Nanobody replacements on the helical face of a carrier domain-containing protein

A phenylalanine stood out from one of the target's helices, with several nanobody side chains gathered around its ring. The target was a carrier domain-containing protein from Candidatus Thioglobus autotrophicus, or possibly one domain of it. Every structure and every effect on binding described here was predicted by computer, and none was measured.

The target sequence was: MKPNTVDAMHDLIKEIQKTLPMDKIKADFCSDTCSGCSLKLITFLSTEIEHWQFQLNQGIIPNFSDLNKLAKMAKKIQAVLLKNHLI

The starting nanobody was: QVQLQESGGGLVQAGGSLRLSCAASGTIFSSYNMGWYRQAPGKERELVAGIDTDGDTDYADSVKSRFTISRDNAKNTVYLQMNSLKPEDTAVYYCAAWSYGRFYTAYWGQGTQVTVSS

Modelled complex:
Amino acid sequence: MKPNTVDAMHDLIKEIQKTLPMDKIKADFCSDTCSGCSLKLITFLSTEIEHWQFQLNQGIIPNFSDLNKLAKMAKKIQAVLLKNHLI
Amino acid sequence: QVQLQESGGGLVQAGGSLRLSCAASGTIFSSYNMGWYRQAPGKERELVAGIDTDGDTDYADSVKSRFTISRDNAKNTVYLQMNSLKPEDTAVYYCAAWSYGRFYTAYWGQGTQVTVSS
Repeated sequence: MKPNTVDAMHDLIKEIQKTLPMDKIKADFCSDTCSGCSLKLITFLSTEIEHWQFQLNQGIIPNFSDLNKLAKMAKKIQAVLLKNHLI
Repeated sequence: QVQLQESGGGLVQAGGSLRLSCAASGTIFSSYNMGWYRQAPGKERELVAGIDTDGDTDYADSVKSRFTISRDNAKNTVYLQMNSLKPEDTAVYYCAAWSYGRFYTAYWGQGTQVTVSS
């Protein structure tokens, strides 16, 4: 039983939503020169967060692999946004 | 910063046991999740066992009931007791410490070889 991983997932999601522009839709995020459009990356991350919020509500207990995947994804997306001067 | 030093690897016959130790340096040991990953030749590195700061554990399915992770915060040390070893457990075992601050921060040991002969 791993109640700390439930708390950790909630905290990780909160940190991501606080740090990255998850609820913004901006035309400036996308450029016609990029296949890895920043809006698409944010949308993908938002979908993964909604997935985990639903699973937590269903009582599913995440493991370290689940936490690590989401955390690494968020870190990579943050790096892309910084490189593209969007944050 | 956290530095990790593994020990306890070696050669053991199938069915045998080994105990790996990982000594952590630094003042932040009690704030990090700790655990063991392993990597066999030609395979991806996989999480074998993890333990959080409250002592709750998580294991890969392939090692459940055979491996036990524990931590001694007074000694800044994490242990992996490996019982009923099989040839497929042969790998380099890495100690890891990680937290979800800044989304993900991780430190790795240099690795210790575990070889299980049939």

Residues were numbered straight along each chain, without an antibody numbering scheme, which made that phenylalanine Phe64. Around it lay the binder's Asn33, Leu47, Asp58 and Trp98. In the binder's CDR2 loop, Asp52 and Asp54 met target Asn4, while in CDR3, Tyr100, Phe103 and Tyr104 spread across the target's helices. A script made each new design from the best one so far, which I will call the template.

The first design put glutamate in place of Asp58, a CDR2 residue that rested against target Asn63 and Phe64 and hydrogen-bonded to the Phe64 backbone. It ranked better and became the template. Glu58 kept the same contacts, while binder Asp52 gained contact with Phe64 and binder Asp54 let go of target Asn4. The extra methylene may have let the carboxylate reach its partner while the loop settled differently.

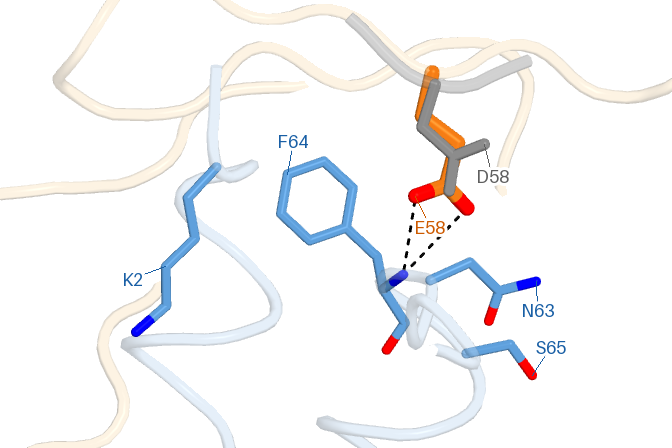
Glutamate in place of binder Asp58 near target Asn63, Phe64 and Ser65, with the old side chain gray, the new one orange and target residues blue. In every panel, a dashed line is a polar contact in that particular model; the text goes by what most predictions agree on, which may be fewer bonds.

Next came histidine in place of Phe103, whose ring sat in a pocket formed by target Glu15, Ile16, Thr19, Leu20, Ala74, Lys75 and Gln78. The design scored far below the template, and the binder could not be placed reliably. A smaller, more polar ring was probably a poor match for the hydrocarbon lining of that pocket.

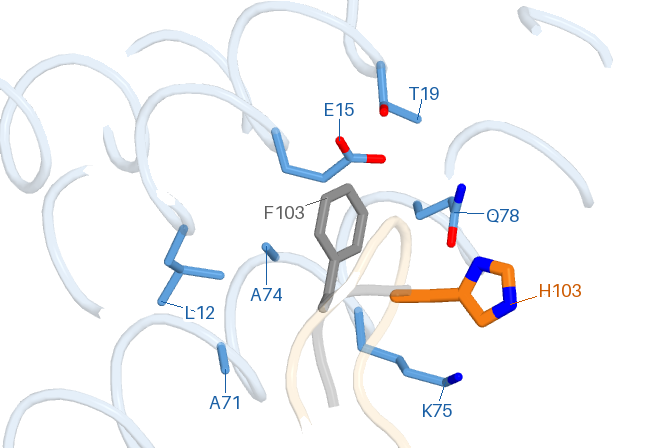
Histidine in place of binder Phe103, laid onto the earlier design's pose, near target Glu15, Thr19, Ala74 and Lys75.

Glycine then went in place of Arg102, a CDR3 residue that only grazed target Lys75. This was computed to be unfavorable. The glycine backbone hydrogen-bonded to target Glu15, and binder Asp54 regained contact with Asn4. However, binder Tyr37 lost its hydrogen bond to target Asn68, and Phe103 traded contact with Glu15 for Ala71. Glycine may have made the loop too flexible beside the pocket.

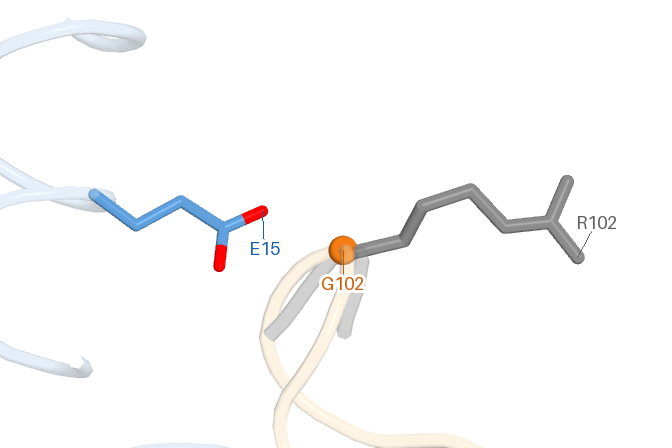
Glycine in place of binder Arg102, with target Glu15.

Another design had valine in place of Gly50, a CDR2 residue just within reach of target Phe64. It ranked far worse, with no trustworthy arrangement of the complex. Glycine has no side chain, so it plausibly left room for the target's ring that a branched valine would have taken up.

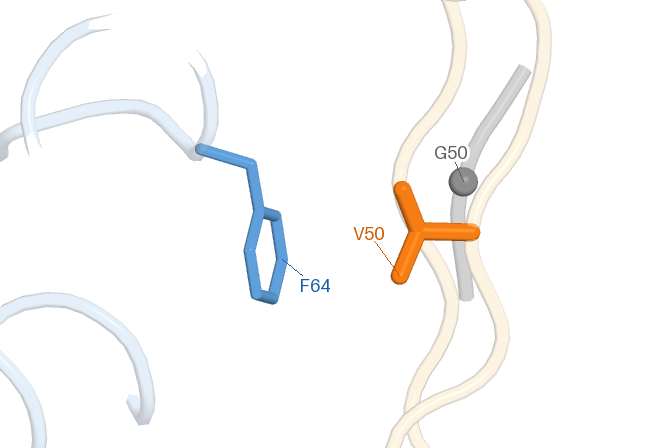
Valine in place of binder Gly50, with target Phe64.

Methionine was tried in place of Glu58, which lay against target Asn63 and Phe64 and bonded to the latter's backbone. The replacement was predicted to be very damaging, and the binding geometry became uncertain. Methionine offered similar length without a carboxylate, which suggested that the polar end of the side chain mattered here.

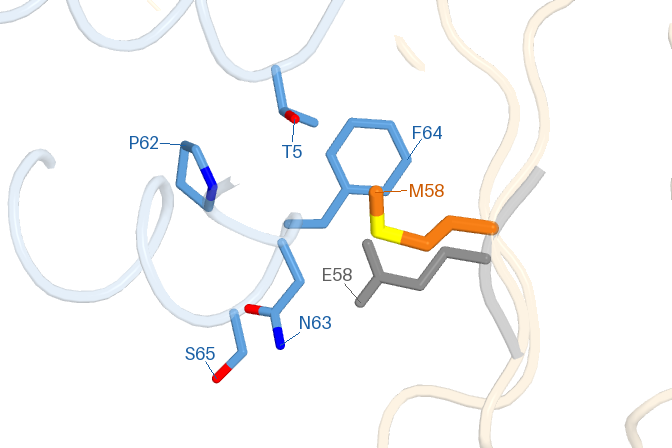
Methionine in place of binder Glu58, near target Asn63, Phe64 and Ser65.

In CDR3, glutamine went in place of Tyr100, which touched target Leu67, Asn68 and Ala71 and hydrogen-bonded to Asn68. This design scored far below the template and gave no dependable model of the complex. Glutamine can form hydrogen bonds too, but it probably could not stand in for a broad ring lying against the helix.

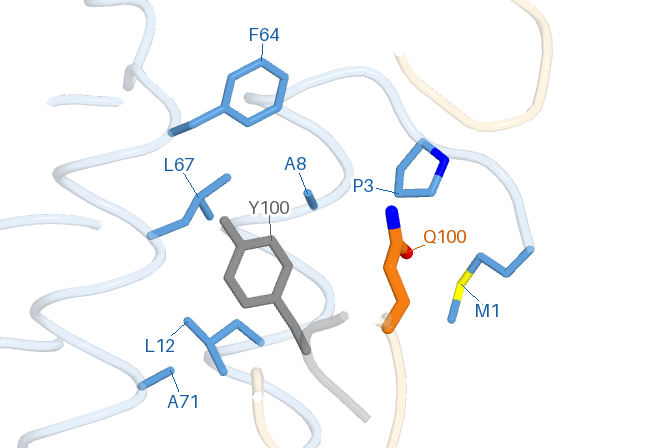
Glutamine in place of binder Tyr100, near target Ala8, Phe64, Leu67 and Ala71.

Then came phenylalanine in place of Tyr104. That tyrosine leaned on target Asn68, Ala71 and Lys72, and its backbone hydrogen-bonded to Lys75. The result was computed to be strongly unfavorable. Phe104 kept these contacts except the one with Lys72, and neighboring Phe103 lost touch with target Leu20. The hydroxyl may have helped seat the loop, although such modest shifts did not fully explain so large a drop.

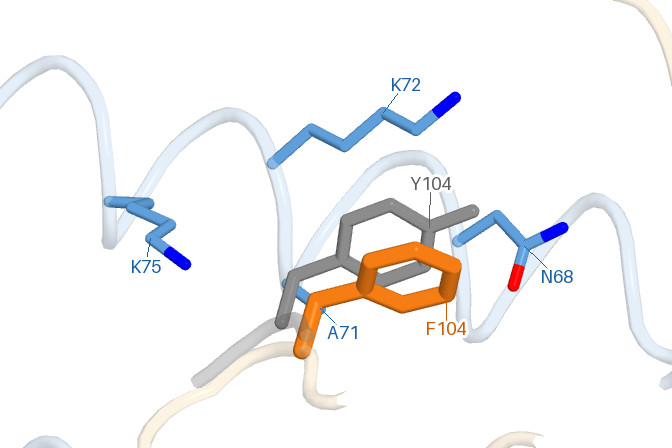
Phenylalanine in place of binder Tyr104, with target Asn68, Ala71, Lys72 and Lys75.

The next design put tyrosine in place of Phe103, in the pocket between target Ile16 and Leu20 on one side and Ala74 and Lys75 on the other. It ranked worse. The tyrosine made a hydrogen bond to target Thr19 but no longer touched Leu20. The new bond apparently did not repay the cost of bringing a hydroxyl into a largely nonpolar space.

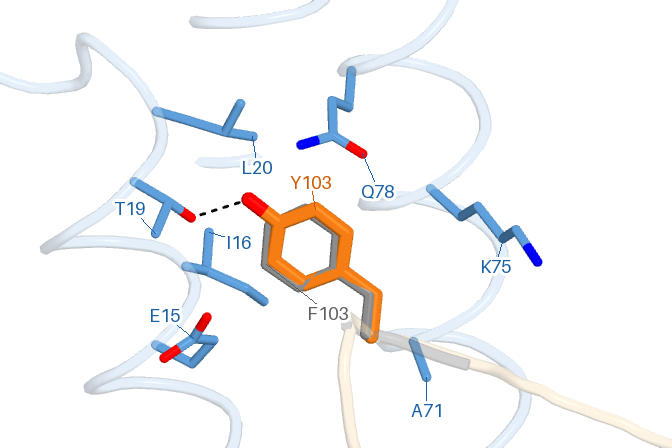
Tyrosine in place of binder Phe103, near target Ile16, Thr19, Leu20 and Lys75.

Methionine in place of Phe103 changed the occupant of the same pocket, and it scored below the template. It still reached target Ile16, Thr19, Ala74, Lys75 and Gln78, but missed Glu15 and Leu20. Hydrophobicity alone seemed insufficient, perhaps because a thin, flexible chain filled the space less completely than a ring.

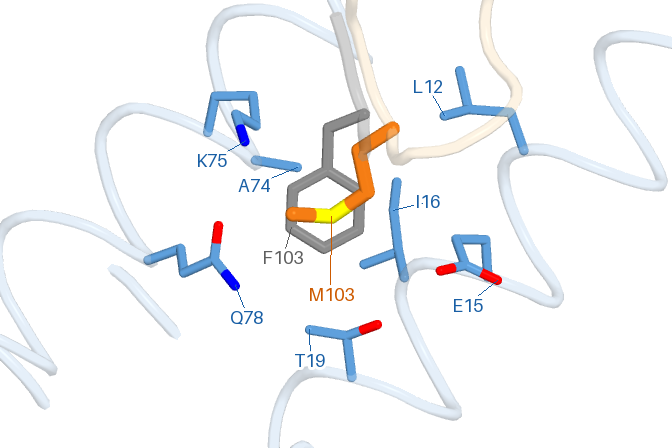
Methionine in place of binder Phe103, near target Ile16, Thr19, Ala74 and Gln78.

Back in CDR2, tyrosine went in place of Asp52, which hydrogen-bonded to target Asn4 and nestled against both Asn4 and Phe64. This was predicted to be severely damaging, and no well-defined complex emerged. A bulky ring probably crowded the space beside Phe64, as well as removing the carboxylate that met Asn4.

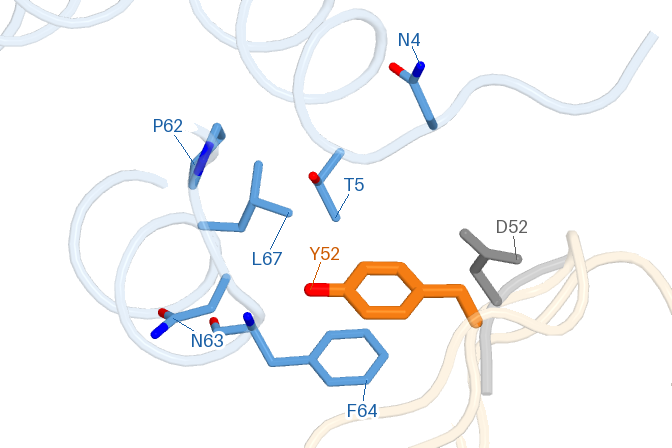
Tyrosine in place of binder Asp52, near target Asn4, Phe64 and Leu67.

One design combined leucine in place of Glu58 with serine in place of Tyr100. The glutamate had met target Asn63 and Phe64, and the tyrosine had covered Leu67, Asn68 and Ala71. The pair ranked far worse, leaving the binder's position unresolved. Losing either the carboxylate or the ring could have been responsible, as the earlier single replacements suggested, but their shares could not be separated.

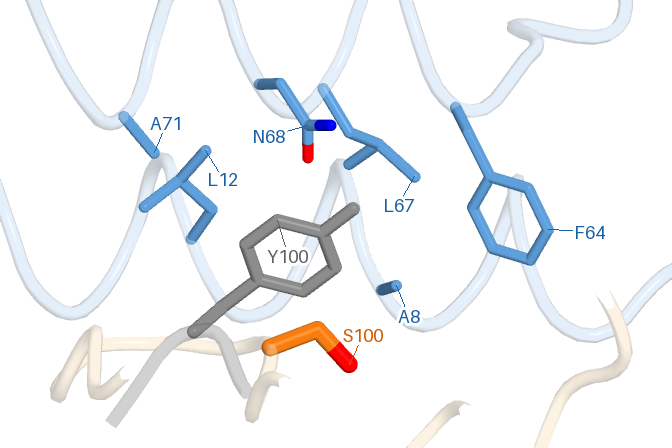
Serine in place of binder Tyr100, laid onto the earlier design's pose, near target Leu67, Asn68 and Ala71.

Serine was then put in place of Gly101, a CDR3 residue with no consistent contact on the target. The design was computed to be favorable and became the template, now carrying Glu58 and Ser101. The serine made no lasting contact either, so its contacts did not explain the gain. It may have restrained the loop between Tyr100 and Phe103.

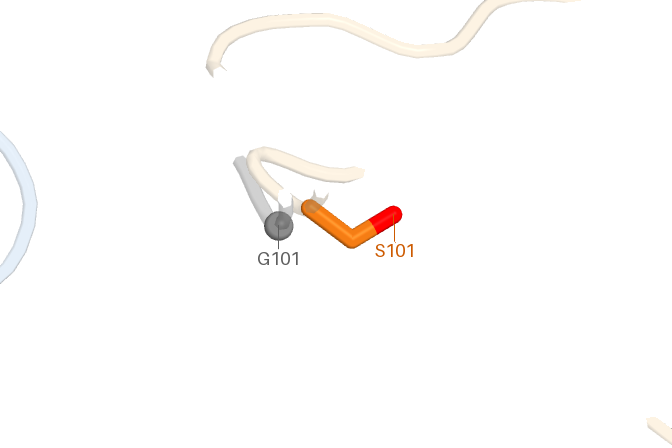
Serine in place of binder Gly101, with no target residue close enough to be drawn.

The following design had glycine in place of Asp56 and valine in place of Arg102. The aspartate had brushed target Pro3, and in this template the arginine's backbone hydrogen-bonded to target Lys75. Together they ranked about level with the template and were not kept. Gly56 lay lightly against target Met1, Lys2 and Pro3, while Val102 only skimmed Lys75. Binder Thr57 formed a backbone-to-backbone hydrogen bond with Met1, and Asp52 reached Pro3 and the Asn4 backbone, but binder Asn33 left Phe64. Gains and losses may have canceled.

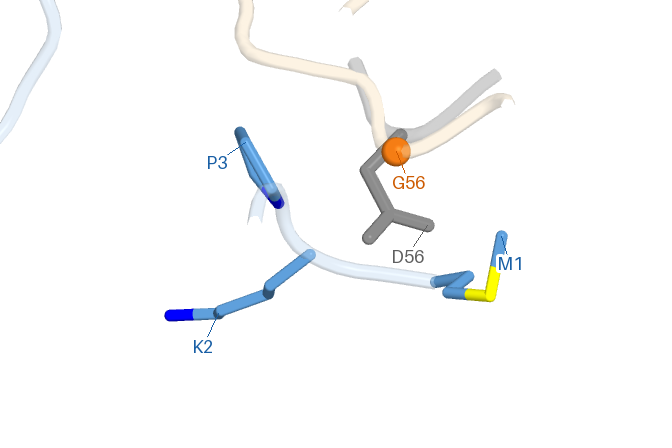
Glycine in place of binder Asp56, with target Met1, Lys2 and Pro3.

Valine went in place of Ile51, a CDR2 residue in marginal contact with target Phe64. It was predicted to be tolerated, with no real change, and the template stayed. Valine was just as peripheral, although the backbone of binder Tyr104 picked up a hydrogen bond to target Lys75 that this template lacked. The missing methyl group probably mattered little to the interface.

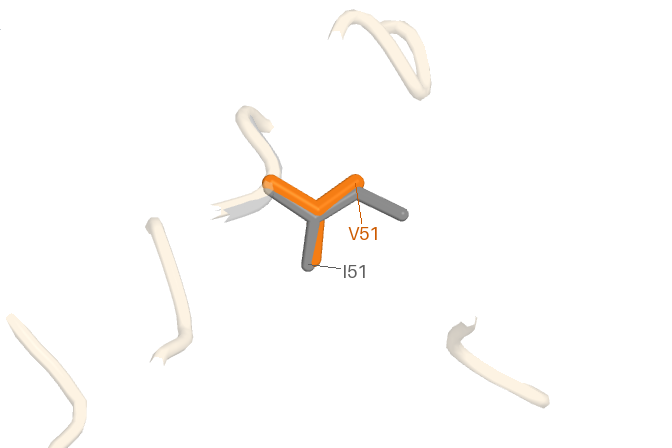
Valine in place of binder Ile51, with no target residue near enough to be shown.

Next were arginine in place of Asp54, in CDR2, and glutamate in place of Ala106, in CDR3. Neither old residue held a persistent contact with the target. The design scored above the template, and both replacements were carried forward. Arg54 lay against target Asn4, hydrogen-bonded to it and formed a salt bridge with Asp7, while Glu106 just reached target Lys72. Exchanging a negative charge for a positive one near Asp7 was a plausible source of the gain, but neither replacement was tested alone.

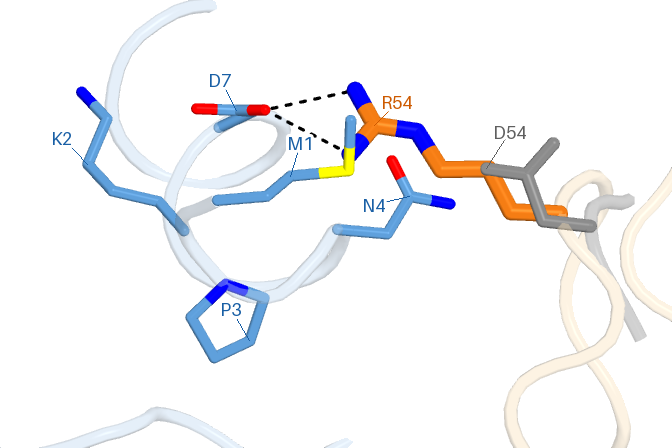
Arginine in place of binder Asp54, near target Pro3, Asn4 and Asp7.

Threonine was tried in place of Tyr104, whose ring rested on target Asn68, Ala71 and Lys72. This was computed to be unfavorable. Thr104 touched Ala71, Lys72 and Lys75 but not Asn68, and binder Tyr100 lost a contact with target Ala8. A new salt bridge from binder Glu106 to Lys72 and a backbone hydrogen bond from Arg102 to target Glu15 did not make up the difference. Taken with the phenylalanine result, this suggested that the full reach of tyrosine, ring and hydroxyl together, suited the position.

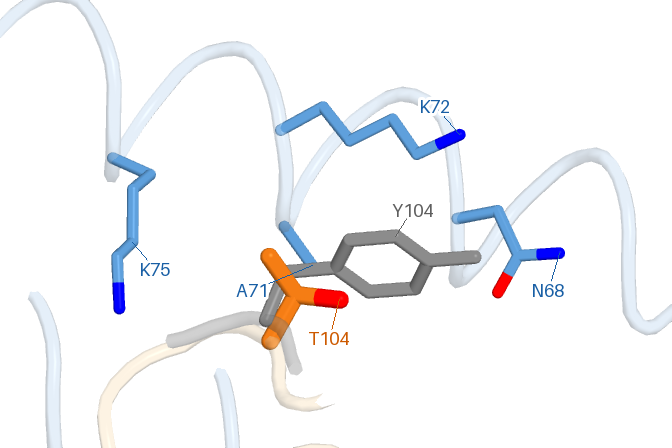
Threonine in place of binder Tyr104, with target Asn68, Ala71, Lys72 and Lys75.

Leucine then went in place of both Asp52 and Arg54. Each had hydrogen-bonded to target Asn4, with the aspartate also touching Phe64 and the arginine pairing with Asp7. The design ranked far worse. Both leucines still touched Asn4, and Leu52 touched Phe64, but the two hydrogen bonds and the salt bridge were gone. Binder Asp56 gained a bond to the Asn4 backbone, while Asn33 lost contact with Phe64. This polar patch seemed to need polar partners, though the loss could not be assigned to either leucine alone.

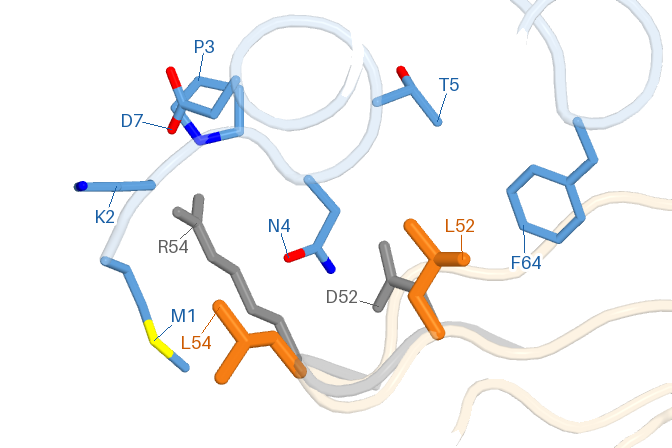
Leucines in place of binder Asp52 and Arg54, near target Asn4, Asp7 and Phe64.

Another design put tryptophan in place of Phe103, still in its pocket among target Glu15, Ile16, Thr19, Leu20, Ala74, Lys75 and Gln78. It was predicted to be highly damaging. Tryptophan touched all the same residues, but the backbone of binder Arg102 lost its hydrogen bond to Lys75. The contacts explained little of so large a fall, though the bigger ring may have strained the fit of the loop.

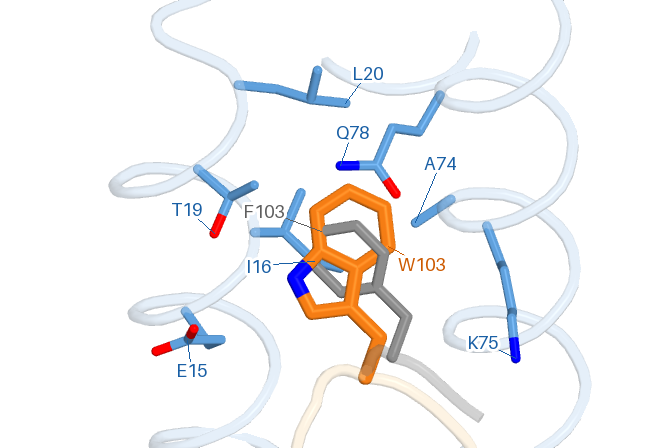
Tryptophan in place of binder Phe103, near target Ile16, Leu20, Ala74 and Lys75.

Glycine in place of Asp56 was also tried alone, in a template where the aspartate lightly touched target Asn4. It scored about the same as the template and was not adopted. Gly56 again skimmed target Met1, Lys2 and Pro3, and binder Thr57 bonded to the Met1 backbone. Binder Asp52 exchanged its former contacts with Asn4 for a bond to that residue's backbone and contact with Pro3, and Asn33 left Phe64. The loop appeared to have found a different but comparable fit.

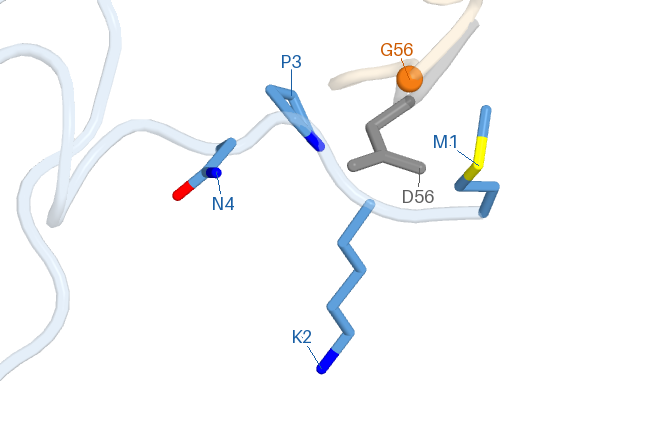
Glycine in place of binder Asp56, with target Met1, Lys2, Pro3 and Asn4.

The best design overall therefore carried arginine in place of Asp54, glutamate in place of Asp58, serine in place of Gly101 and glutamate in place of Ala106. It ranked far better than the starting nanobody, and its interface was predicted with confidence.

Its sequence was: QVQLQESGGGLVQAGGSLRLSCAASGTIFSSYNMGWYRQAPGKERELVAGIDTRGDTEYADSVKSRFTISRDNAKNTVYLQMNSLKPEDTAVYYCAAWSYSRFYTEYWGQGTQVTVSS

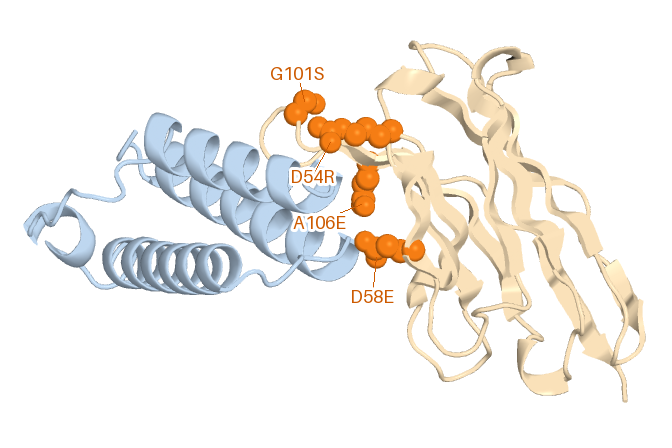
The whole final complex, with the target pale blue, the binder pale orange and the side chains that differ from the start as orange spheres.

So what did this target want from a binder? Along its helices, the predictions favored particular aromatic side chains in CDR3. Phenylalanine at binder position 103 suited the pocket better than anything more polar, more flexible or larger that was tried. Tyrosines at 100 and 104 covered the surface around target Asn68 and Ala71. Between these rings, serine at 101 and arginine at 102 each ranked better than glycine, perhaps by keeping the loop firmer.

Around target Phe64, the predictions favored keeping glycine at binder position 50, with Asn33, Leu47 and Trp98 surrounding the ring, aspartate at 52 bonding to target Asn4, and glutamate at 58 reaching the Phe64 backbone. Arginine at 54, facing target Asp7, and glutamate at 106, near target Lys72, were predicted to be advantageous as a pair, while positions 51 and 56 tolerated the smaller residues tried. The things to avoid, by these predictions, were added bulk beside Phe64, nonpolar replacements for the charged CDR2 contacts, and changes to the CDR3 rings, even by a single hydroxyl.